# Fitting a nanobody to the HSR domain of Sp110

A tyrosine stood out among the hydrophobic side chains on the HSR domain of human Sp110 nuclear body protein: it offered the starting nanobody (VHH) both a ring to lean against and a hydrogen bond. Every structure here was computed, and every statement about binding came from a prediction rather than a measurement.

Target sequence: MFTMTRAMEEALFQHFMHQKLGIAYAIHKPFPFFEGLLDNSIITKRMYMESLEACRNLIPVSRVVHNILTQLERTFNLSLLVTLFSQINLREYPNLVTIYRSFKRVGA

Starting binder sequence: QLQLVESGGGLVQAGGSLRLSCTASGSADEMGWFRQGPGKEREFVAVINIALGFTYYVDSVKGRFTISRDNAKNTLYLQMNSLKSEDTAVYYCAALVRSGGNTEYWGKGTRVTVSS

Predicted structure:
Amino acid sequence: MFTMTRAMEEALFQHFMHQKLGIAYAIHKPFPFFEGLLDNSIITKRMYMESLEACRNLIPVSRVVHNILTQLERTFNLSLLVTLFSQINLREYPNLVTIYRSFKRVGA
Amino acid sequence: QLQLVESGGGLVQAGGSLRLSCTASGSADEMGWFRQGPGKEREFVAVINIALGFTYYVDSVKGRFTISRDNAKNTLYLQMNSLKSEDTAVYYCAALVRSGGNTEYWGKGTRVTVSS
């Protein structure tokens, strides 16, 4: 039984909770962050459309991102992290690279 | 059916180093190392999530053991440094495939003996 897989996932979830604000500030523009979440079924189309509407109404992108990340806590899994730290996102959001590296250290 | 073949076990003096290898016949979502010492239950040593490159270790090996992977060769490694007599065990490579449920695959094991 791979019971330590649950231990790794719990440790990553706790780190995600601690890093949420830093992640939100790294996401300085809506595209392609929200599209990646939608296309990988991490968020619903309703959540996607509401997030884009909030940005159109000049709510700061970092606040919209922090809100979406908070909603995703209930459905946290490694798919969220794979999507968040995709090569596209690491390229388009350079400040995410340091945060990605901190996740790599969680179990080390 | 995923096949795992370990190699690299042997006899080594305390303080020494050894590198274990595990070649997989296919893809997995996670791969890791477990060990079973004399008279003990099998215990977790280290795991890596393949997609993310995230690793996790049991406390007793942190700073001494390093899990890594060569994606091109489909090979998992465990670098074991500063070996202690309590590291003596049969080391098993394991893989987790999540599609269709969580299926675990296990190698036959490779013996590591650490002498004082």

Numbering ran sequentially along each chain, with no antibody scheme. The tyrosine, target Y100, hydrogen-bonded to the backbone of binder L52 and touched binder F54. Binder Y56 lay against target M4, A7, M8 and G107, while binder F34, A94, L96 and E104 gathered around target F2. A script chose the edits, making each mutant from the best design so far.

## 1. N49F, G100R, N102D and T103P

With N49F, G100R, N102D and T103P, predicted binding improved relative to the starting design. Binder N49 had only grazed target M8 and L78, whereas F49 rested against both and against V82. Binder L52 also settled against target Y100. The other edited positions made no lasting contact before or after.

An aromatic ring plausibly suited this hydrophobic patch better than a small polar amide, although the mutant did not isolate that edit. All four edits were carried forward.

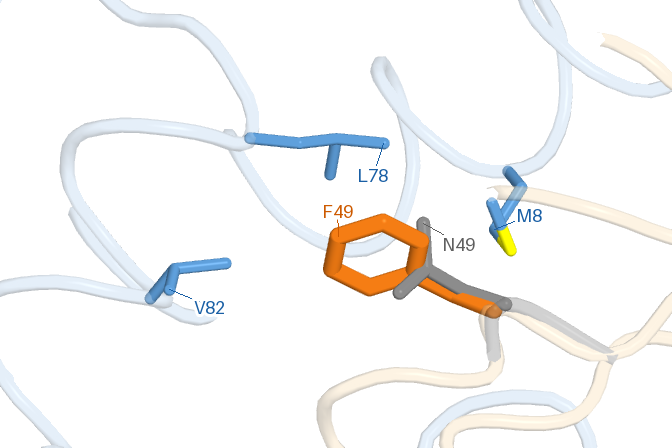
N49F, with the old side chain in gray, the new one in orange, and target M8, L78 and V82 in blue. Each close-up shows one of several predicted models, with close polar atoms joined by dashes; the description keeps to bonds found in a majority of the models.

## 2. F49L

The binder with F49L was predicted to underperform the best design so far. Leucine kept the contact with target M8 but lost L78 and V82. Binder L52 also lost its packing against target F85 and Y100, although contacts appeared elsewhere, including binder A51 with target V82.

Since leucine is also hydrophobic, the ring's reach and shape probably mattered. F49 stayed.

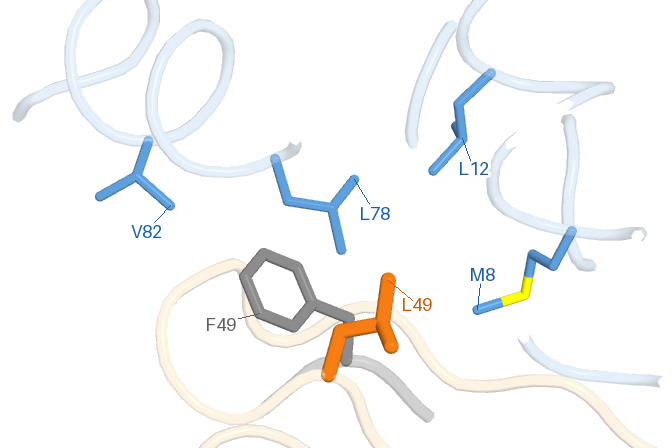
F49L beside target M8, L12, L78 and V82.

## 3. G32Y, V47I, T55N and E104W

Following G32Y, V47I, T55N and E104W, the complex showed greatly impaired predicted binding. Binder E104 had hydrogen-bonded to the backbone of target F2, while the other positions had made faint contact at most.

The mutant could not be placed reliably on the target, so its contacts were unknown. Added bulk or loss of the glutamate's hydrogen bond might have contributed, but no single edit could be blamed. None was kept.

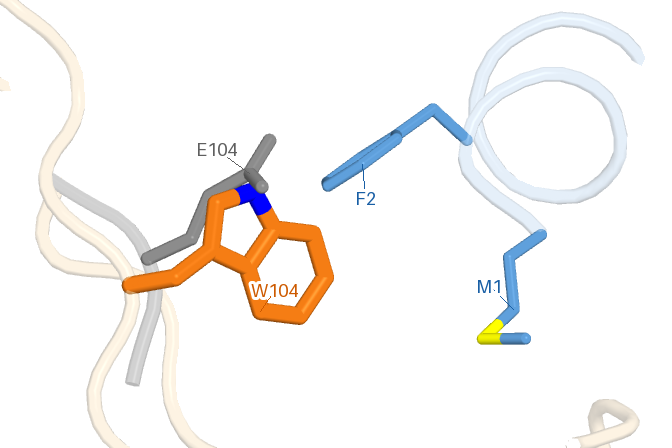
E104W beside target M1 and F2.

## 4. E30H, A51L, F54Q and E104Y

Together, E30H, A51L, F54Q and E104Y were predicted to make a far looser binder. Binder F54 had nestled among target L12, L81, F85, Y100, F103 and K104. Binder E30 and E104 had hydrogen-bonded to target T5 and F2, respectively, and binder A51 had brushed target V82.

No dependable arrangement emerged for the mutant. Polar glutamine seemed a poor substitute for a ring in such hydrophobic surroundings, but its effect could not be separated from the others. The set was dropped.

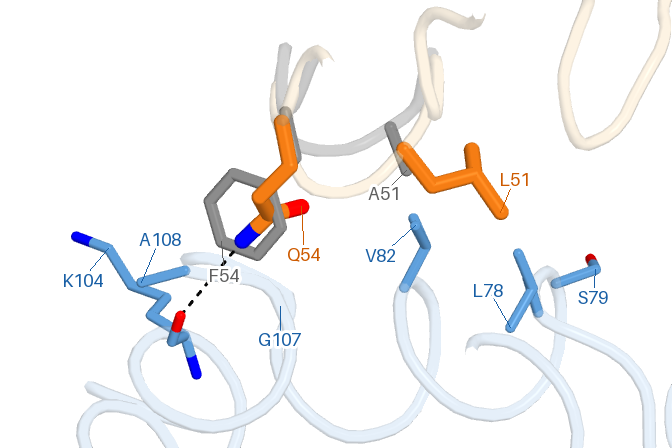
F54Q and A51L, with the old binder laid onto the new pose, beside target L78, S79, V82, K104, G107 and A108.

## 5. T55Y

The T55Y mutant's computed affinity was lower than that of the best design so far. Threonine had skimmed target K104, G107 and A108, and tyrosine skimmed only K104. The binder shifted: its F49 lost target V82 and its L52 lost target F85, while its F34 gained target M1.

The larger side chain apparently disturbed the fit without earning a firm contact of its own. T55 was retained.

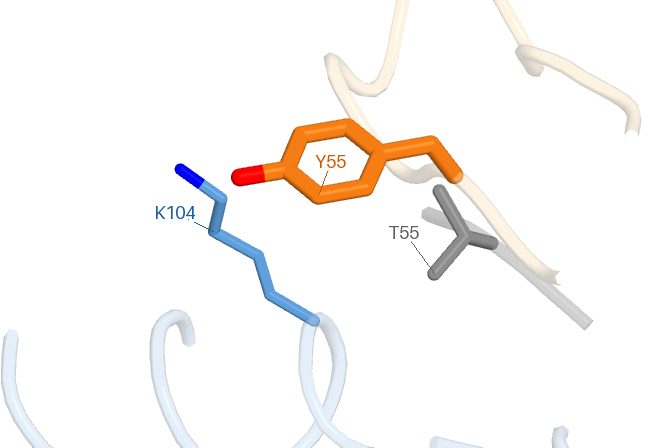
T55Y beside target K104.

## 6. A95Y

Relative to the best design so far, A95Y gave a roughly equivalent binder in the prediction. Alanine had scarcely reached target F2, and tyrosine found no steady partner. Binder A94 and L96 let go of target F2, and binder L52 of target F85, while binder F34 and R42 picked up target M1.

These gains and losses may have offset each other. The edit was not adopted.

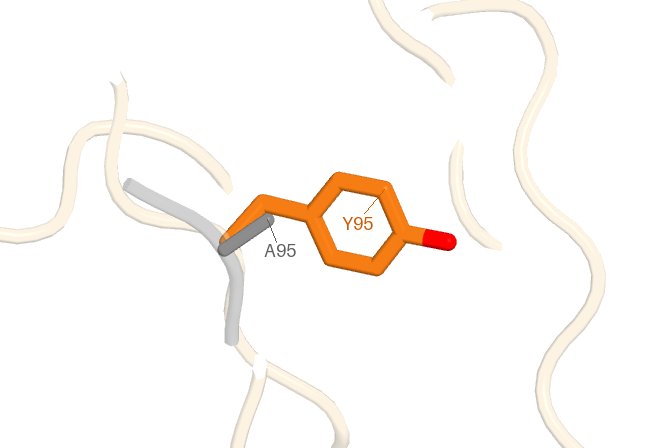
A95Y, with no target residue close enough to be drawn.

## 7. E30S

With E30S, predicted binding improved greatly. Glutamate had lain against target T5 and hydrogen-bonded to it, whereas serine only brushed M4 and T5. Binder F44 also lost target M4, and binder A94 and L96 lost target F2.

These losses did not explain the gain. In the starting design, however, binder E30 had sat near the like-charged target E9, so a small neutral residue may have relieved repulsion or avoided the cost of burying a charge. E30S was carried forward.

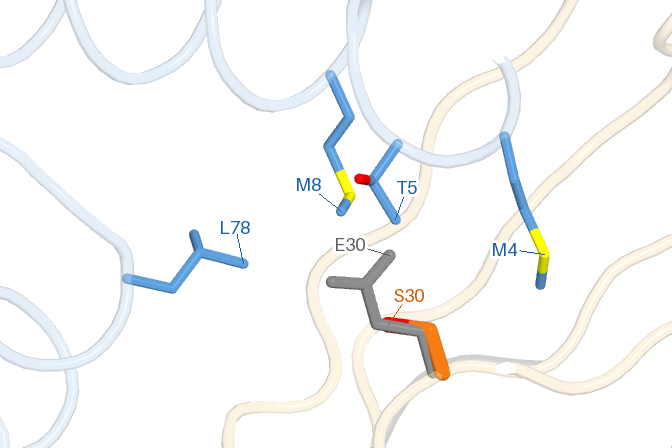
E30S beside target M4, T5, M8 and L78.

## 8. G101L

The binder with G101L was predicted to fall far short of the best design so far. Binder G101 had lain just within reach of target T3, M4 and T5. With leucine there, the binder's position became uncertain.

Having no side chain, glycine allows close approach and backbone angles that other residues disfavor. Either property could have mattered here, and G101 stayed.

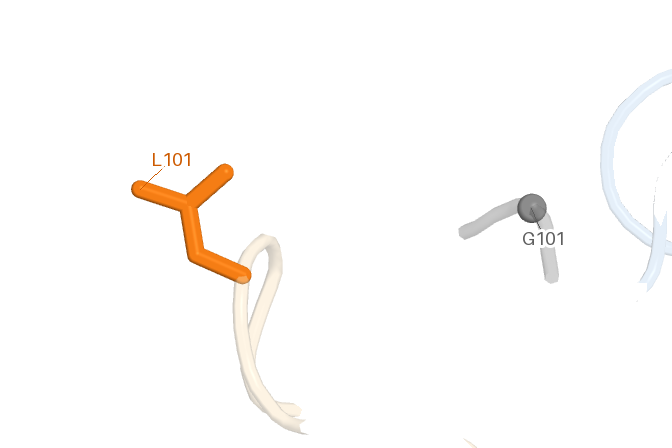
G101L, with the old binder laid onto the new pose and no target residue near enough to be drawn.

## 9. G32S, V47Y, G101L and D102M

Following G32S, V47Y, G101L and D102M, modelled binding was severely impaired. Binder V47 had pressed against target M4 and M8, while the other three positions had lightly touched the target's N-terminal loop. The new contacts could not be assigned with confidence.

Tyrosine might have crowded the methionines, but G101L alone had already caused a large loss, so little could be learned about its companions. All were discarded.

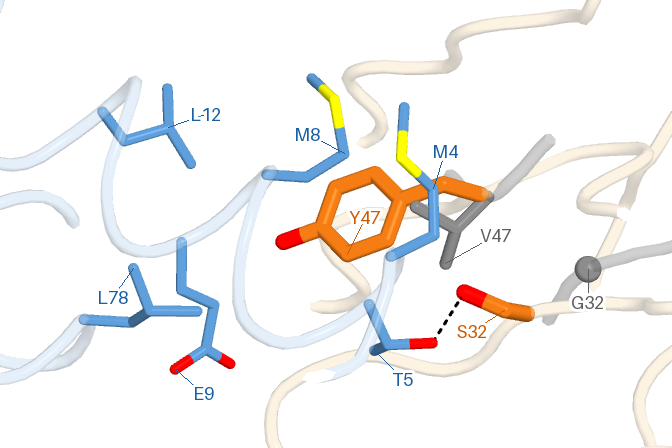
V47Y and G32S beside target M4, T5, M8, E9, L12 and L78.

## 10. S99R

S99R was expected to make a much looser binder than the best design so far. Binder S99 had no persistent target contact, and the mutant had no trustworthy placement, so contacts left the result unexplained. A long, charged side chain might have altered the loop carrying binder G101. Serine was kept.

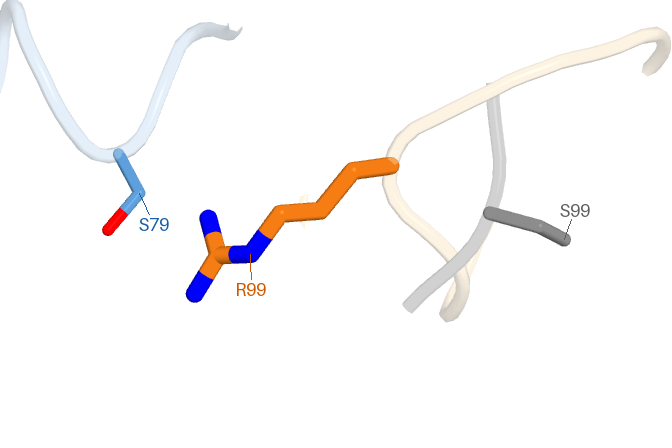
S99R, with the old binder laid onto the new pose, beside target S79.

## 11. M31W, L52I, R100M and G101I

With M31W, L52I, R100M and G101I, computed affinity was far lower. Binder L52 had fitted against target L81, V82, F85 and Y100, with its backbone bonded to that tyrosine. Binder M31 and G101 had made only glancing contacts, and binder R100 no steady one.

The mutant's interface could not be established. Replacing G101 again accompanied a large loss, and isoleucine's branch near the backbone might have spoiled the fit at position 52, but neither cause was isolated. Nothing was carried forward.

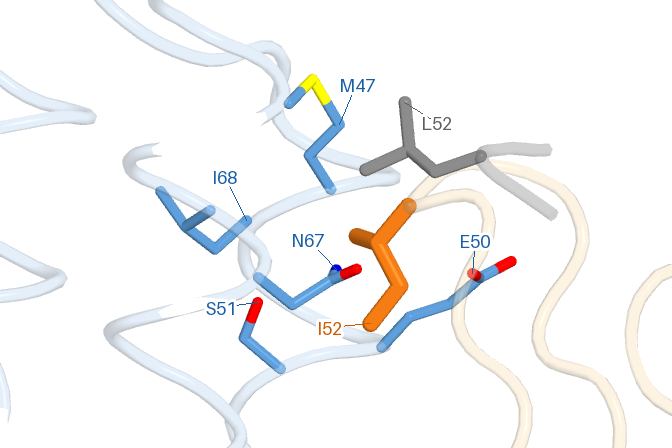
L52I, with the old binder laid onto the new pose, beside target M47, E50, S51, N67 and I68.

## 12. D102G

Relative to the best design so far, D102G made a much poorer predicted binder. Aspartate had grazed target F2 and T3, and glycine grazed R6 instead. The binder moved, its F34 trading target M4 for M1 and F2. Binder V47 lost target M8, and binder F49 lost target V82.

Because aspartate had made so little contact, it may have helped shape a loop that glycine left too flexible. D102 remained.

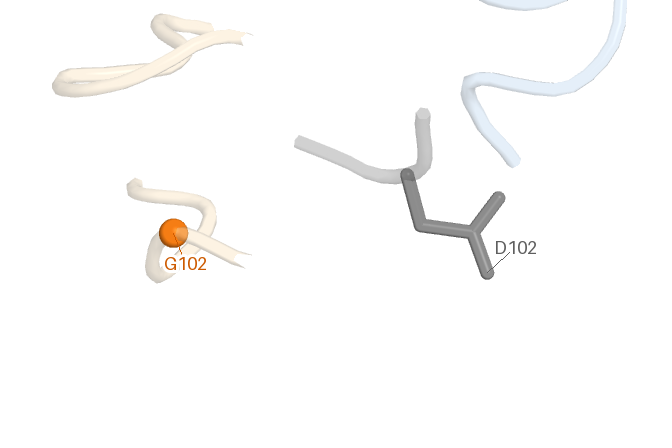
D102G, with the old binder laid onto the new pose and no target residue within drawing distance.

## 13. D29T

With D29T, predicted binding improved slightly. Neither residue at binder position 29 held a steady target contact, but binder R100 gained a salt bridge with target E9.

The benefit therefore seemed indirect: removing a negative charge from the binder may have favored the arginine's pairing with the target. D29T was carried forward.

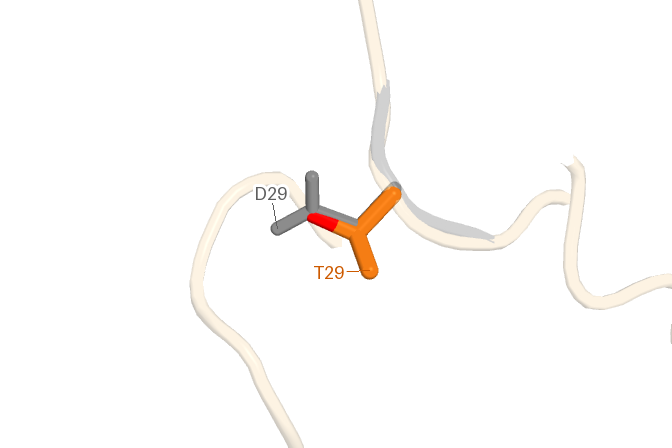
D29T, with no target residue close enough to be shown.

## 14. L52V, F54I, T55A and Y56I

The binder with L52V, F54I, T55A and Y56I was predicted to underperform the best design so far by a wide margin. Binder L52 and F54 had covered the patch around target L81, F85 and Y100. Binder Y56 had rested on target A7, A11, M8 and G107, and binder T55 had skimmed target K104 and G107.

No reliable complex emerged. Every edit shrank a side chain, so the segment probably no longer filled the surface, although the individual effects were unknown. The edits were dropped.

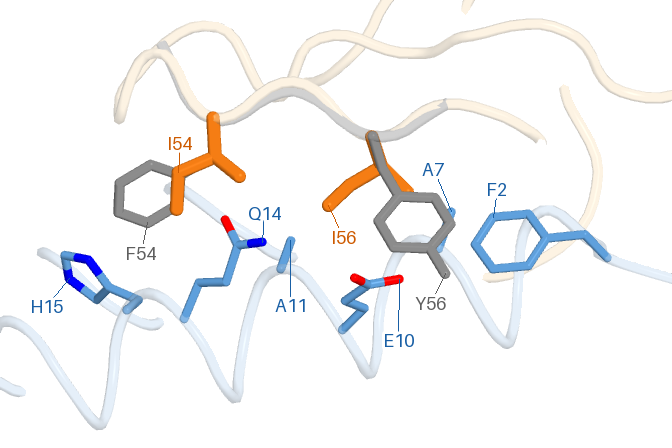
F54I and Y56I, with the old binder laid onto the new pose, beside target F2, A7, E10, A11, Q14 and H15.

## What the target wanted

The best design overall was mutant 13, carrying D29T, E30S, N49F, G100R, N102D and T103P. Its interface was confidently modelled, and its predicted binding was far better than the starting design's.

Final binder sequence: QLQLVESGGGLVQAGGSLRLSCTASGSATSMGWFRQGPGKEREFVAVIFIALGFTYYVDSVKGRFTISRDNAKNTLYLQMNSLKSEDTAVYYCAALVRSRGDPEYWGKGTRVTVSS

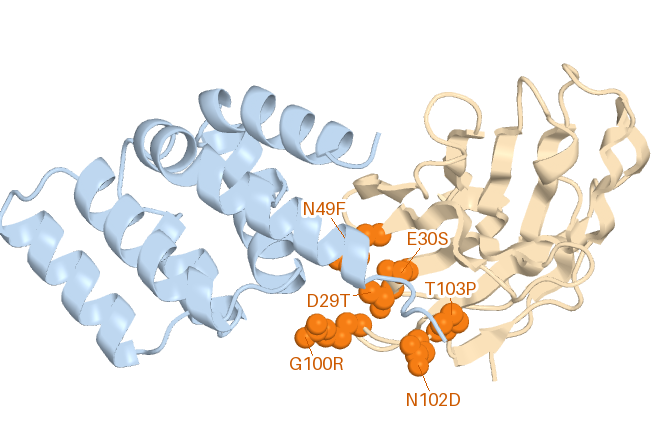
The whole final complex, with the target in pale blue, the binder in pale orange, and side chains that differ from the start as orange spheres.

The predictions favored large hydrophobic side chains against the target's helices. Binder F49 spanned target M8, L78 and V82, where leucine fell short. Binder L52 and F54 covered the patch around target Y100, and binder Y56 lay by target A7, M8 and A11. Those three were edited only in groups, so their individual requirements were less certain.

At the target's N-terminal loop, the favored design surrounded M4 with binder F34, V47, A94 and P103, while binder G101 hydrogen-bonded to it, backbone to backbone. The predictions also favored small, neutral polar residues over acids at binder position 30 and, slightly, at 29, with binder R100 paired to target E9.

On the binder, they argued against bulk at G101, tyrosine at position 55, arginine at 99, glycine at 102, and shrinking L52, F54, T55 and Y56 together.